Editing a minibinder against a DUF2203 family protein

The binder covers a helical face of its target, a DUF2203 family protein from the Nitrospinae/Tectomicrobia group. Aromatic and aliphatic side chains lie there among arginines and lysines, with strands and loops along one edge. All structures and binding effects here are computed, and none has been tested experimentally.

Target sequence: MSKKYFTVEEANRLLPEIIPILRRLMRLHRSISTIAPREVKRLARSRAQNGGSAQGNRYLHDYRQFRSWLLRLQEMGVLLKDVEQGLIDFPHLREGREVYLCWQLGEKGITYWHEIHAGYAGRQPL

Starting binder, 87 residues: DLFDALERIFDKYESKASGRPSQLIRYLRPFVLSTAAEPSEEAKEVASDLIKLFLNQYLDDVNDPGFTKEDLKEFAKELLDALEKYE

A model of the two together, with the target as the first chain:
């Protein structure tokens, strides 16, 4: 029923815990994103011709880790908006309205917000 | 086959999307397509969980006039159905 809303101070206090999680997610996504679609298709057809692999999906370890860390972020109430650029949002109430506090990896602290639909491009100083 | 089914689904919804829905499709594509390399029961389960986690995160963000919340739900459902149906 109730959704977690962060004050600026609460969000800033979580950043030290979030940063290593976010860096892990970015690394894992980068690793998975180097997989060429033609290579996947070739492996899938080779598996069918050769009766499959006893070892299973070679990417599964990275998938399990990514799922685990993403779930942990979501359990904290933190939204991963751009895994390539390390962008996250925090639900926040501003003058009684739901908005997002916006933070990108590399920034010192929470200094921006935006409307739910505006995204990074529409972010404004607090 | 599974790869072809997934690729058609991504191409279908990529053609409709811009903005936030397009970002979701871009982030999901390598995770979901690479499942087809060796689609074990666990690989499919993890891919399904990731689809659901990303869907839940982006559903409230949808404000694209050409791509509705229902389109995003249908996209996720088609991916999940394909993962269940194909070997």

Each trial edits the parent sequence, the best design so far. Edited residues belong to the binder, and the partners they contact belong to the target.

Trial 1. Tyr27 lies against target Asp82, Val83 and Glu84, Ser34 hydrogen-bonds to Asn57 and Tyr63, and the terminal Glu87 to Arg47. What does Y27Q+S34P+E87S do?

Prediction: Binding strengthens, and this becomes the parent sequence. Gln27 hydrogen-bonds to target His29, Asp82 and Glu84, Pro34 packs against Val40, Tyr59 and Tyr63, and Ser87 has no steady partner. An amide may suit the acidic edge and proline the nonpolar patch, but their contributions cannot be separated.

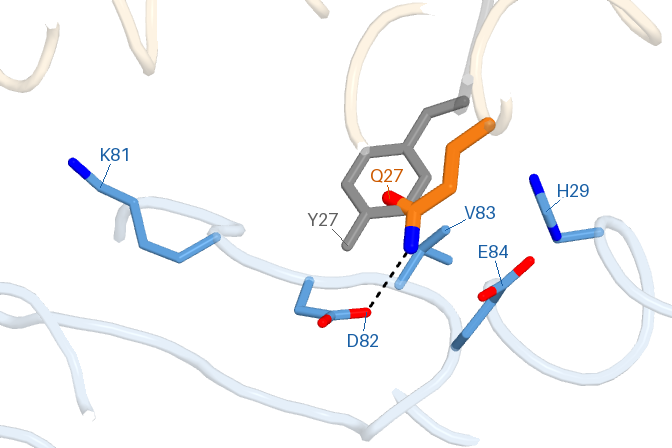
Y27Q near target His29 and Lys81 to Glu84, with the old side chain gray, the new one orange and target residues blue. Only one of the repeated predictions is pictured each time, with dashes for its possible hydrogen bonds; the text goes by what most predictions agree on, which may be fewer bonds.

Trial 2. Gln27 and Pro34 hold those new contacts, helix 1's Phe3 covers target Pro37, Val40 and Lys41, and helix 3's Val46 meets Leu60, Tyr63, Arg64 and Arg67. How does F3N+Q27G+P34V+V46A fare?

Prediction: It underperforms badly in silico. No reliable bound arrangement emerges, perhaps because several side chains give up contact area at once.

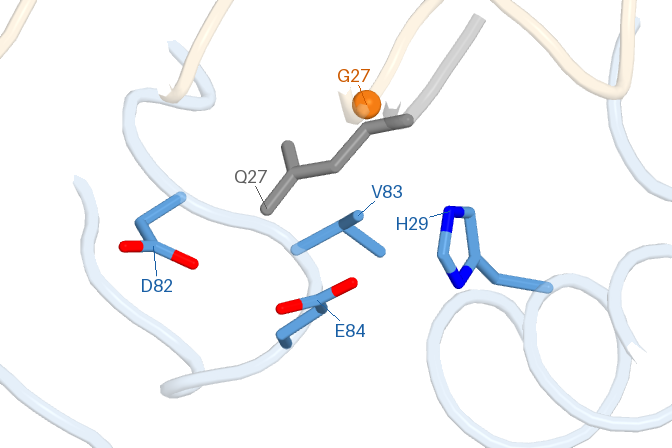
Q27G beside target His29, Asp82, Val83 and Glu84.

Trial 3. Phe31, in helix 2, nestles among target His29, Ile32, Tyr63 and Phe66, and Val46 sits against Leu60, Tyr63 and the two arginines. What follows from F31L+V46E?

Prediction: Binding is greatly impaired. Leu31 retains only His29 and Phe66. Glu46 forms salt bridges with Arg64 and Arg67 but leaves Leu60 and Tyr63, suggesting that charge pairing does not repay lost nonpolar packing.

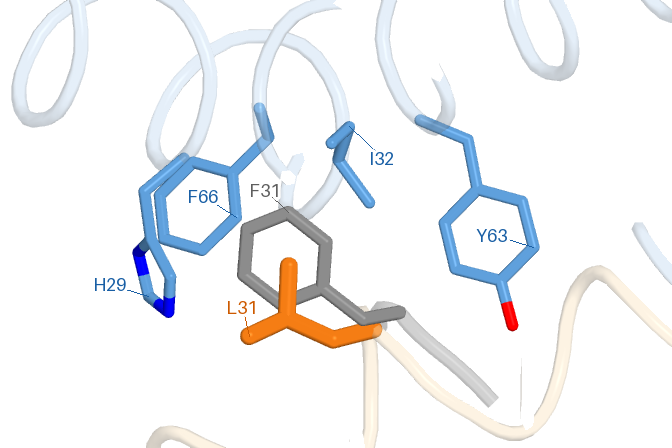
F31L among target His29, Ile32, Tyr63 and Phe66.

Trial 4. Gln23 grazes target Asp82, while Leu53, in helix 3, rests on Leu70 and Leu71. Does Q23L+L53A change binding?

Prediction: Binding is essentially unchanged, and the parent sequence stays. Leu23 packs against Asp82, and Ala53 trades the leucines for a backbone hydrogen bond to Gln74. Bulk at 53 may be dispensable, unless Leu23 compensates.

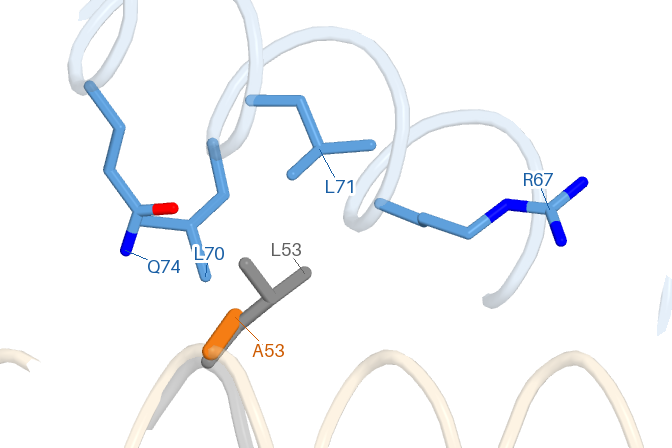
L53A near target Arg67, Leu70, Leu71 and Gln74.

Trial 5. Phe3 covers target Pro37, Val40 and Lys41, Arg20 hydrogen-bonds to the Lys81 backbone, and Asp60 brushes Ile116. What about F3I+R20G+D60G?

Prediction: This is a poorer binder. Ile3 shifts to Lys41 and Ala44, Gly20 loses contact, and the Gly60 backbone bonds to His117. Lost packing could be responsible, as could flexible glycines loosening the binder's helices.

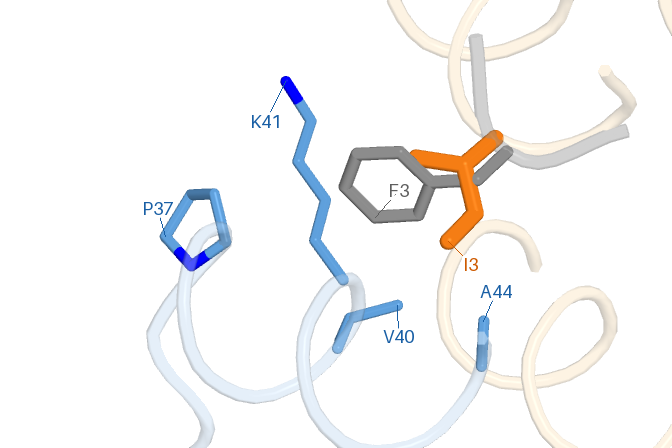
F3I with target Pro37, Val40, Lys41 and Ala44.

Trial 6. Ala37, at the end of helix 2, touches target Leu43, and Leu53 lies on Leu70 and Leu71. How does A37F+L53K compare?

Prediction: It binds far worse. Phe37 reaches Val40, Leu43, Ala44, Tyr59 and Leu60, but Lys53 only skims Gln74. The charge probably suits the leucine patch poorly, and the large ring may also displace its neighbors.

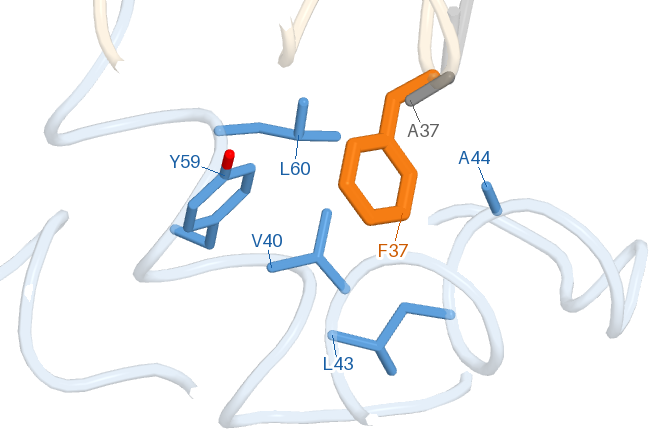
A37F among target Val40, Leu43, Ala44, Tyr59 and Leu60, with the old binder laid onto the new pose.

Trial 7. Along helix 3, Leu50 contacts target Tyr63, Phe66 and Arg67, Leu53 the leucine pair, and Gln57 the strand from Leu79 to Lys81. What is the effect of L50G+L53M+Q57I?

Prediction: Binding weakens sharply. Gly50 has no lasting contact, Met53 meets Leu70 and Gln74, and Ile57 touches Lys81 without the former hydrogen bonds. An emptied central site and a released strand are both plausible causes.

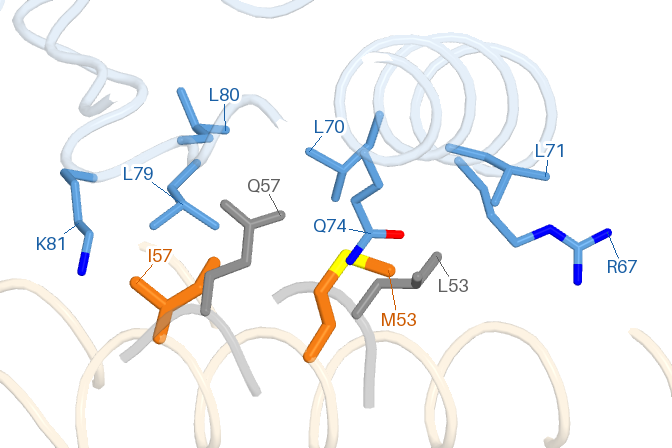
Q57I and L53M near target Arg67, Leu70, Leu71, Gln74 and Leu79 to Lys81.

Trial 8. Ala37 touches target Leu43, and Ala47, in helix 3, has no steady partner. What does A37I+A47V do?

Prediction: It outperforms the parent sequence in silico and replaces it. Ile37 adds Val40 and a backbone hydrogen bond to Asn57, while Val47 reaches Tyr63. Modestly larger nonpolar side chains probably fill spare room, outweighing lost peripheral salt bridges to target Lys41 and Glu84.

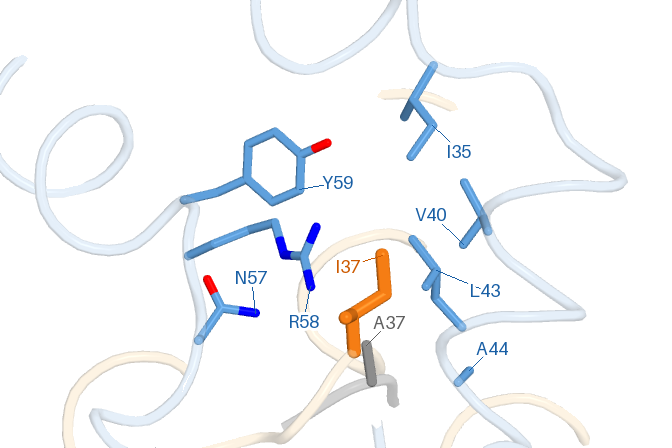
A37I near target Ile35, Val40, Leu43, Ala44 and Asn57 to Tyr59.

Trial 9. Phe31 packs against target His29, Ile32, Tyr63 and Phe66, while loop residue Asp64 makes no regular contact. How does F31L+D64S fare?

Prediction: Binding holds about level, and the edits are dropped. Leu31 keeps His29, Ile32, Phe66 and a backbone bond to Tyr63, and Ser64 stays free. Leucine thus seems adequate, pointing to V46E as the likelier problem in trial 3, although the parent sequence differed.

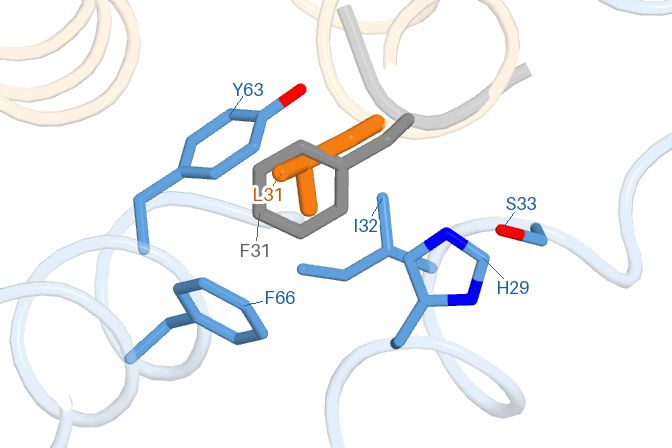
F31L with target His29, Ile32, Ser33, Tyr63 and Phe66.

Trial 10. Arg20 bonds to the backbone of target His117, loop residue Glu38 pairs backbones with Asn57, Leu53 contacts Leu70, Leu71 and Gln74, and Asp60 brushes Ile116. What comes of R20Y+E38T+L53N+D60F?

Prediction: The result is a much poorer binder. The pose moves: Thr38 bonds through backbone to Arg67, Asn53 leaves the leucines, Tyr20 loses contact and Phe60 grazes His117. A polar residue at 53 is one suspect among several.

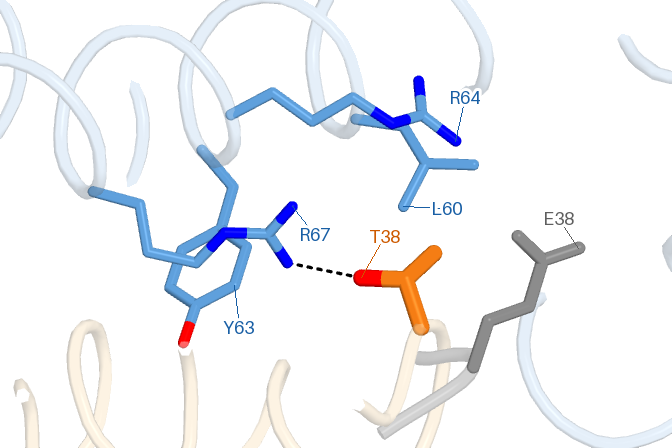
E38T near target Leu60, Tyr63, Arg64 and Arg67, with the old binder laid onto the new pose.

Trial 11. Thr35 hydrogen-bonds to target Asn57 and Tyr63, Leu50 meets Tyr63, Phe66 and Arg67, Leu53 meets Leu70, Leu71 and Gln74, and helix 4's Asp81 has no steady partner. What does T35V+L50I+L53I+D81E bring?

Prediction: Binding improves, and these edits are carried forward. Val35 packs against Tyr63 and keeps a backbone bond to it. Ile50 retains Phe66 and Arg67, Ile53 keeps its predecessor's partners, and Glu81 remains free. Exchanging a hydroxyl for a methyl beside the ring may help, but no edit is tested alone.

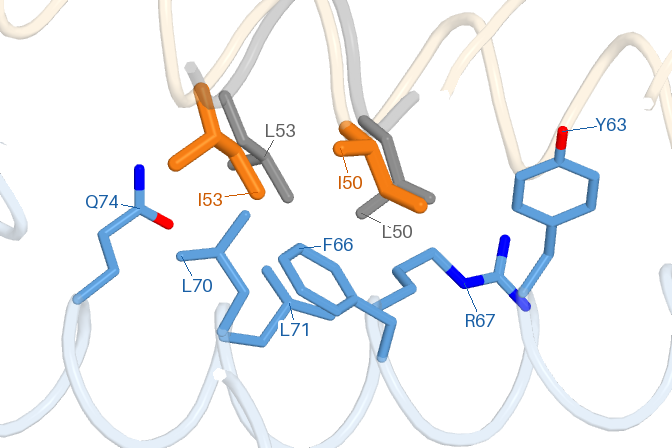
L50I and L53I against target Tyr63, Phe66, Arg67, Leu70, Leu71 and Gln74.

Trial 12. Phe31 still sits among target His29, Ile32, Tyr63 and Phe66, and Gln57 touches Leu79 and bonds to the Leu80 backbone. How does F31L+Q57N compare?

Prediction: It binds about as well and is not adopted. Leu31 again loses only the Tyr63 packing, while Asn57 keeps Leu79 and makes a backbone bond to Lys81. Either amide seems acceptable beside the strand.

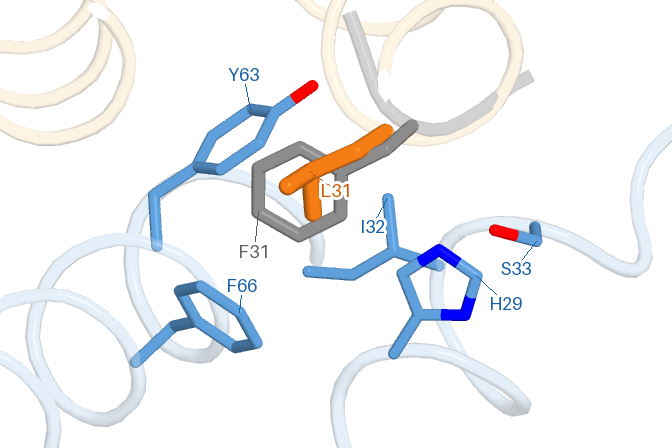
F31L beside target His29, Ile32, Ser33, Tyr63 and Phe66.

Trial 13. Phe3 covers target Pro37, Val40 and Lys41, and Glu38 lies on Arg47 and Gly56. Glu42 touches Leu60 and pairs with Arg64, while Phe54 meets Phe66, Leu70 and Leu80. What about F3L+E38L+E42D+F54L?

Prediction: There is little net change, so the parent sequence stands. Leu3 loses Pro37, Leu54 loses Phe66 and Asp42 disengages. Leu38 moves onto Tyr59, Leu60 and Tyr63, possibly offsetting those losses.

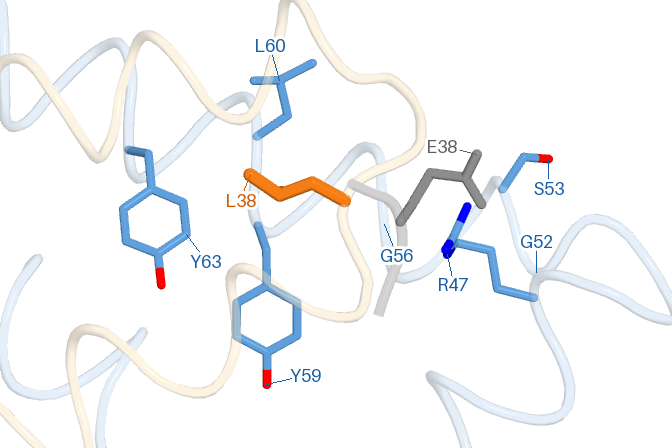
E38L with target Arg47, Gly52, Ser53, Gly56, Tyr59, Leu60 and Tyr63.

Trial 14. Val32 makes a backbone hydrogen bond to target Tyr63, and Ile53 packs against Leu70, Leu71 and Gln74. What does V32K+I53D do?

Prediction: Binding is severely impaired. Lys32 has no stable contact, and Asp53 keeps only Gln74. This fits the idea that the leucine patch disfavors charge, though Lys32 may share the blame.

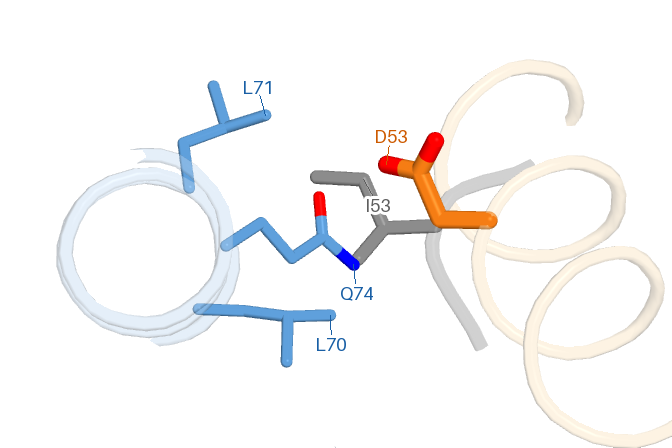
I53D facing target Leu70, Leu71 and Gln74.

Trial 15. Val35 sits against target Tyr63, and Glu38 against Arg47 and Gly56. Does V35I+E38Q alter binding?

Prediction: The two designs are comparable, and the parent sequence is retained. Ile35 preserves the Tyr63 contacts, while Gln38 keeps its packing and adds hydrogen bonds to Asn57 and the Ser53 backbone. These exposed bonds may merely replace bonds to water.

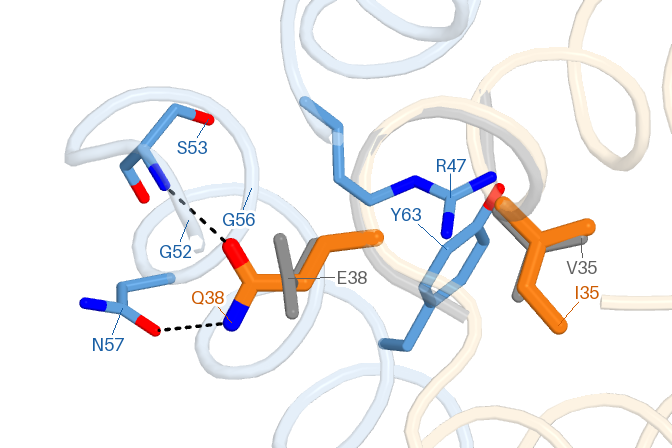
V35I and E38Q near target Arg47, Gly52, Ser53, Gly56, Asn57 and Tyr63.

Trial 16. Ala36 skims target Ala44 and Arg47, Glu38 rests on Arg47 and Gly56, and Val47 touches Tyr63. How does A36R+E38Q+V47Q fare?

Prediction: It underperforms by a wide margin in silico. Arg36 only brushes Ala44, Gln38 moves to Leu60, and Gln47 loses Tyr63. Since E38Q was tolerated in trial 15, the likelier causes are lost nonpolar packing at 47 or added positive charge near target Arg47.

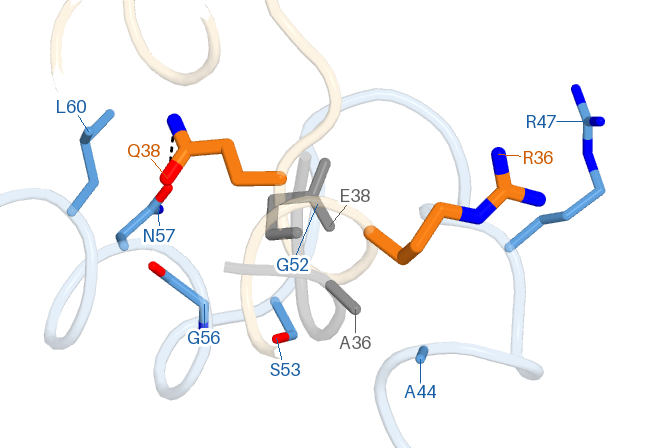
E38Q and A36R near target Ala44, Arg47, Gly52, Ser53, Gly56, Asn57 and Leu60.

The best design is that of trial 11, which also carries the edits of trials 1 and 8. It is predicted to bind far better than the starting binder, with a confidently modeled interface.

Final sequence: DLFDALERIFDKYESKASGRPSQLIRQLRPFVLPVAIEPSEEAKEVVSDIIKIFLNQYLDDVNDPGFTKEDLKEFAKELLEALEKYS

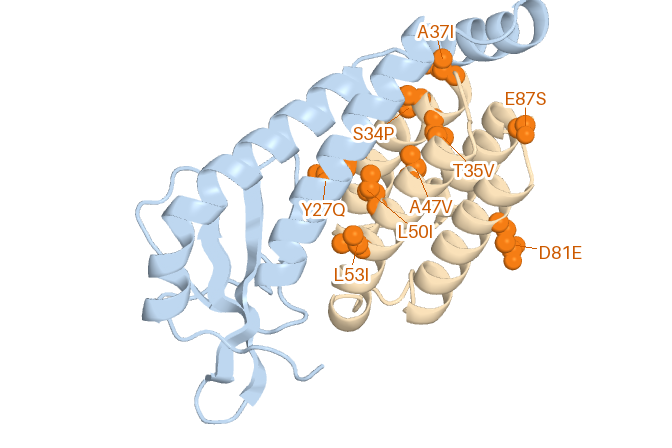
The final complex, with the target pale blue, the binder pale orange and side chains that differ from the start as orange spheres.

The predictions favor nonpolar coverage of target Tyr63, Phe66 and Leu70 by binder helices 2 and 3: phenylalanine or leucine at 31 and 54, valine or isoleucine at 35, valine at 46 and 47, and isoleucine or leucine at 50 and 53. Binder Phe3, Pro34 and Ile37 extend this coverage over the neighboring patch around target Val40, Leu43 and Tyr59. At the edge, the favored designs place glutamine at 27 beside target Asp82 and an amide at 57 beside the strand, while position 38 accepts varied chemistry.

The modeled results argue against charged or polar side chains at 46, 47 and 53, and against glycine at interface positions in the helices, although each was tried only alongside other edits. Extra salt bridges or hydrogen bonds are not enough to improve predicted binding, especially when nonpolar packing is lost.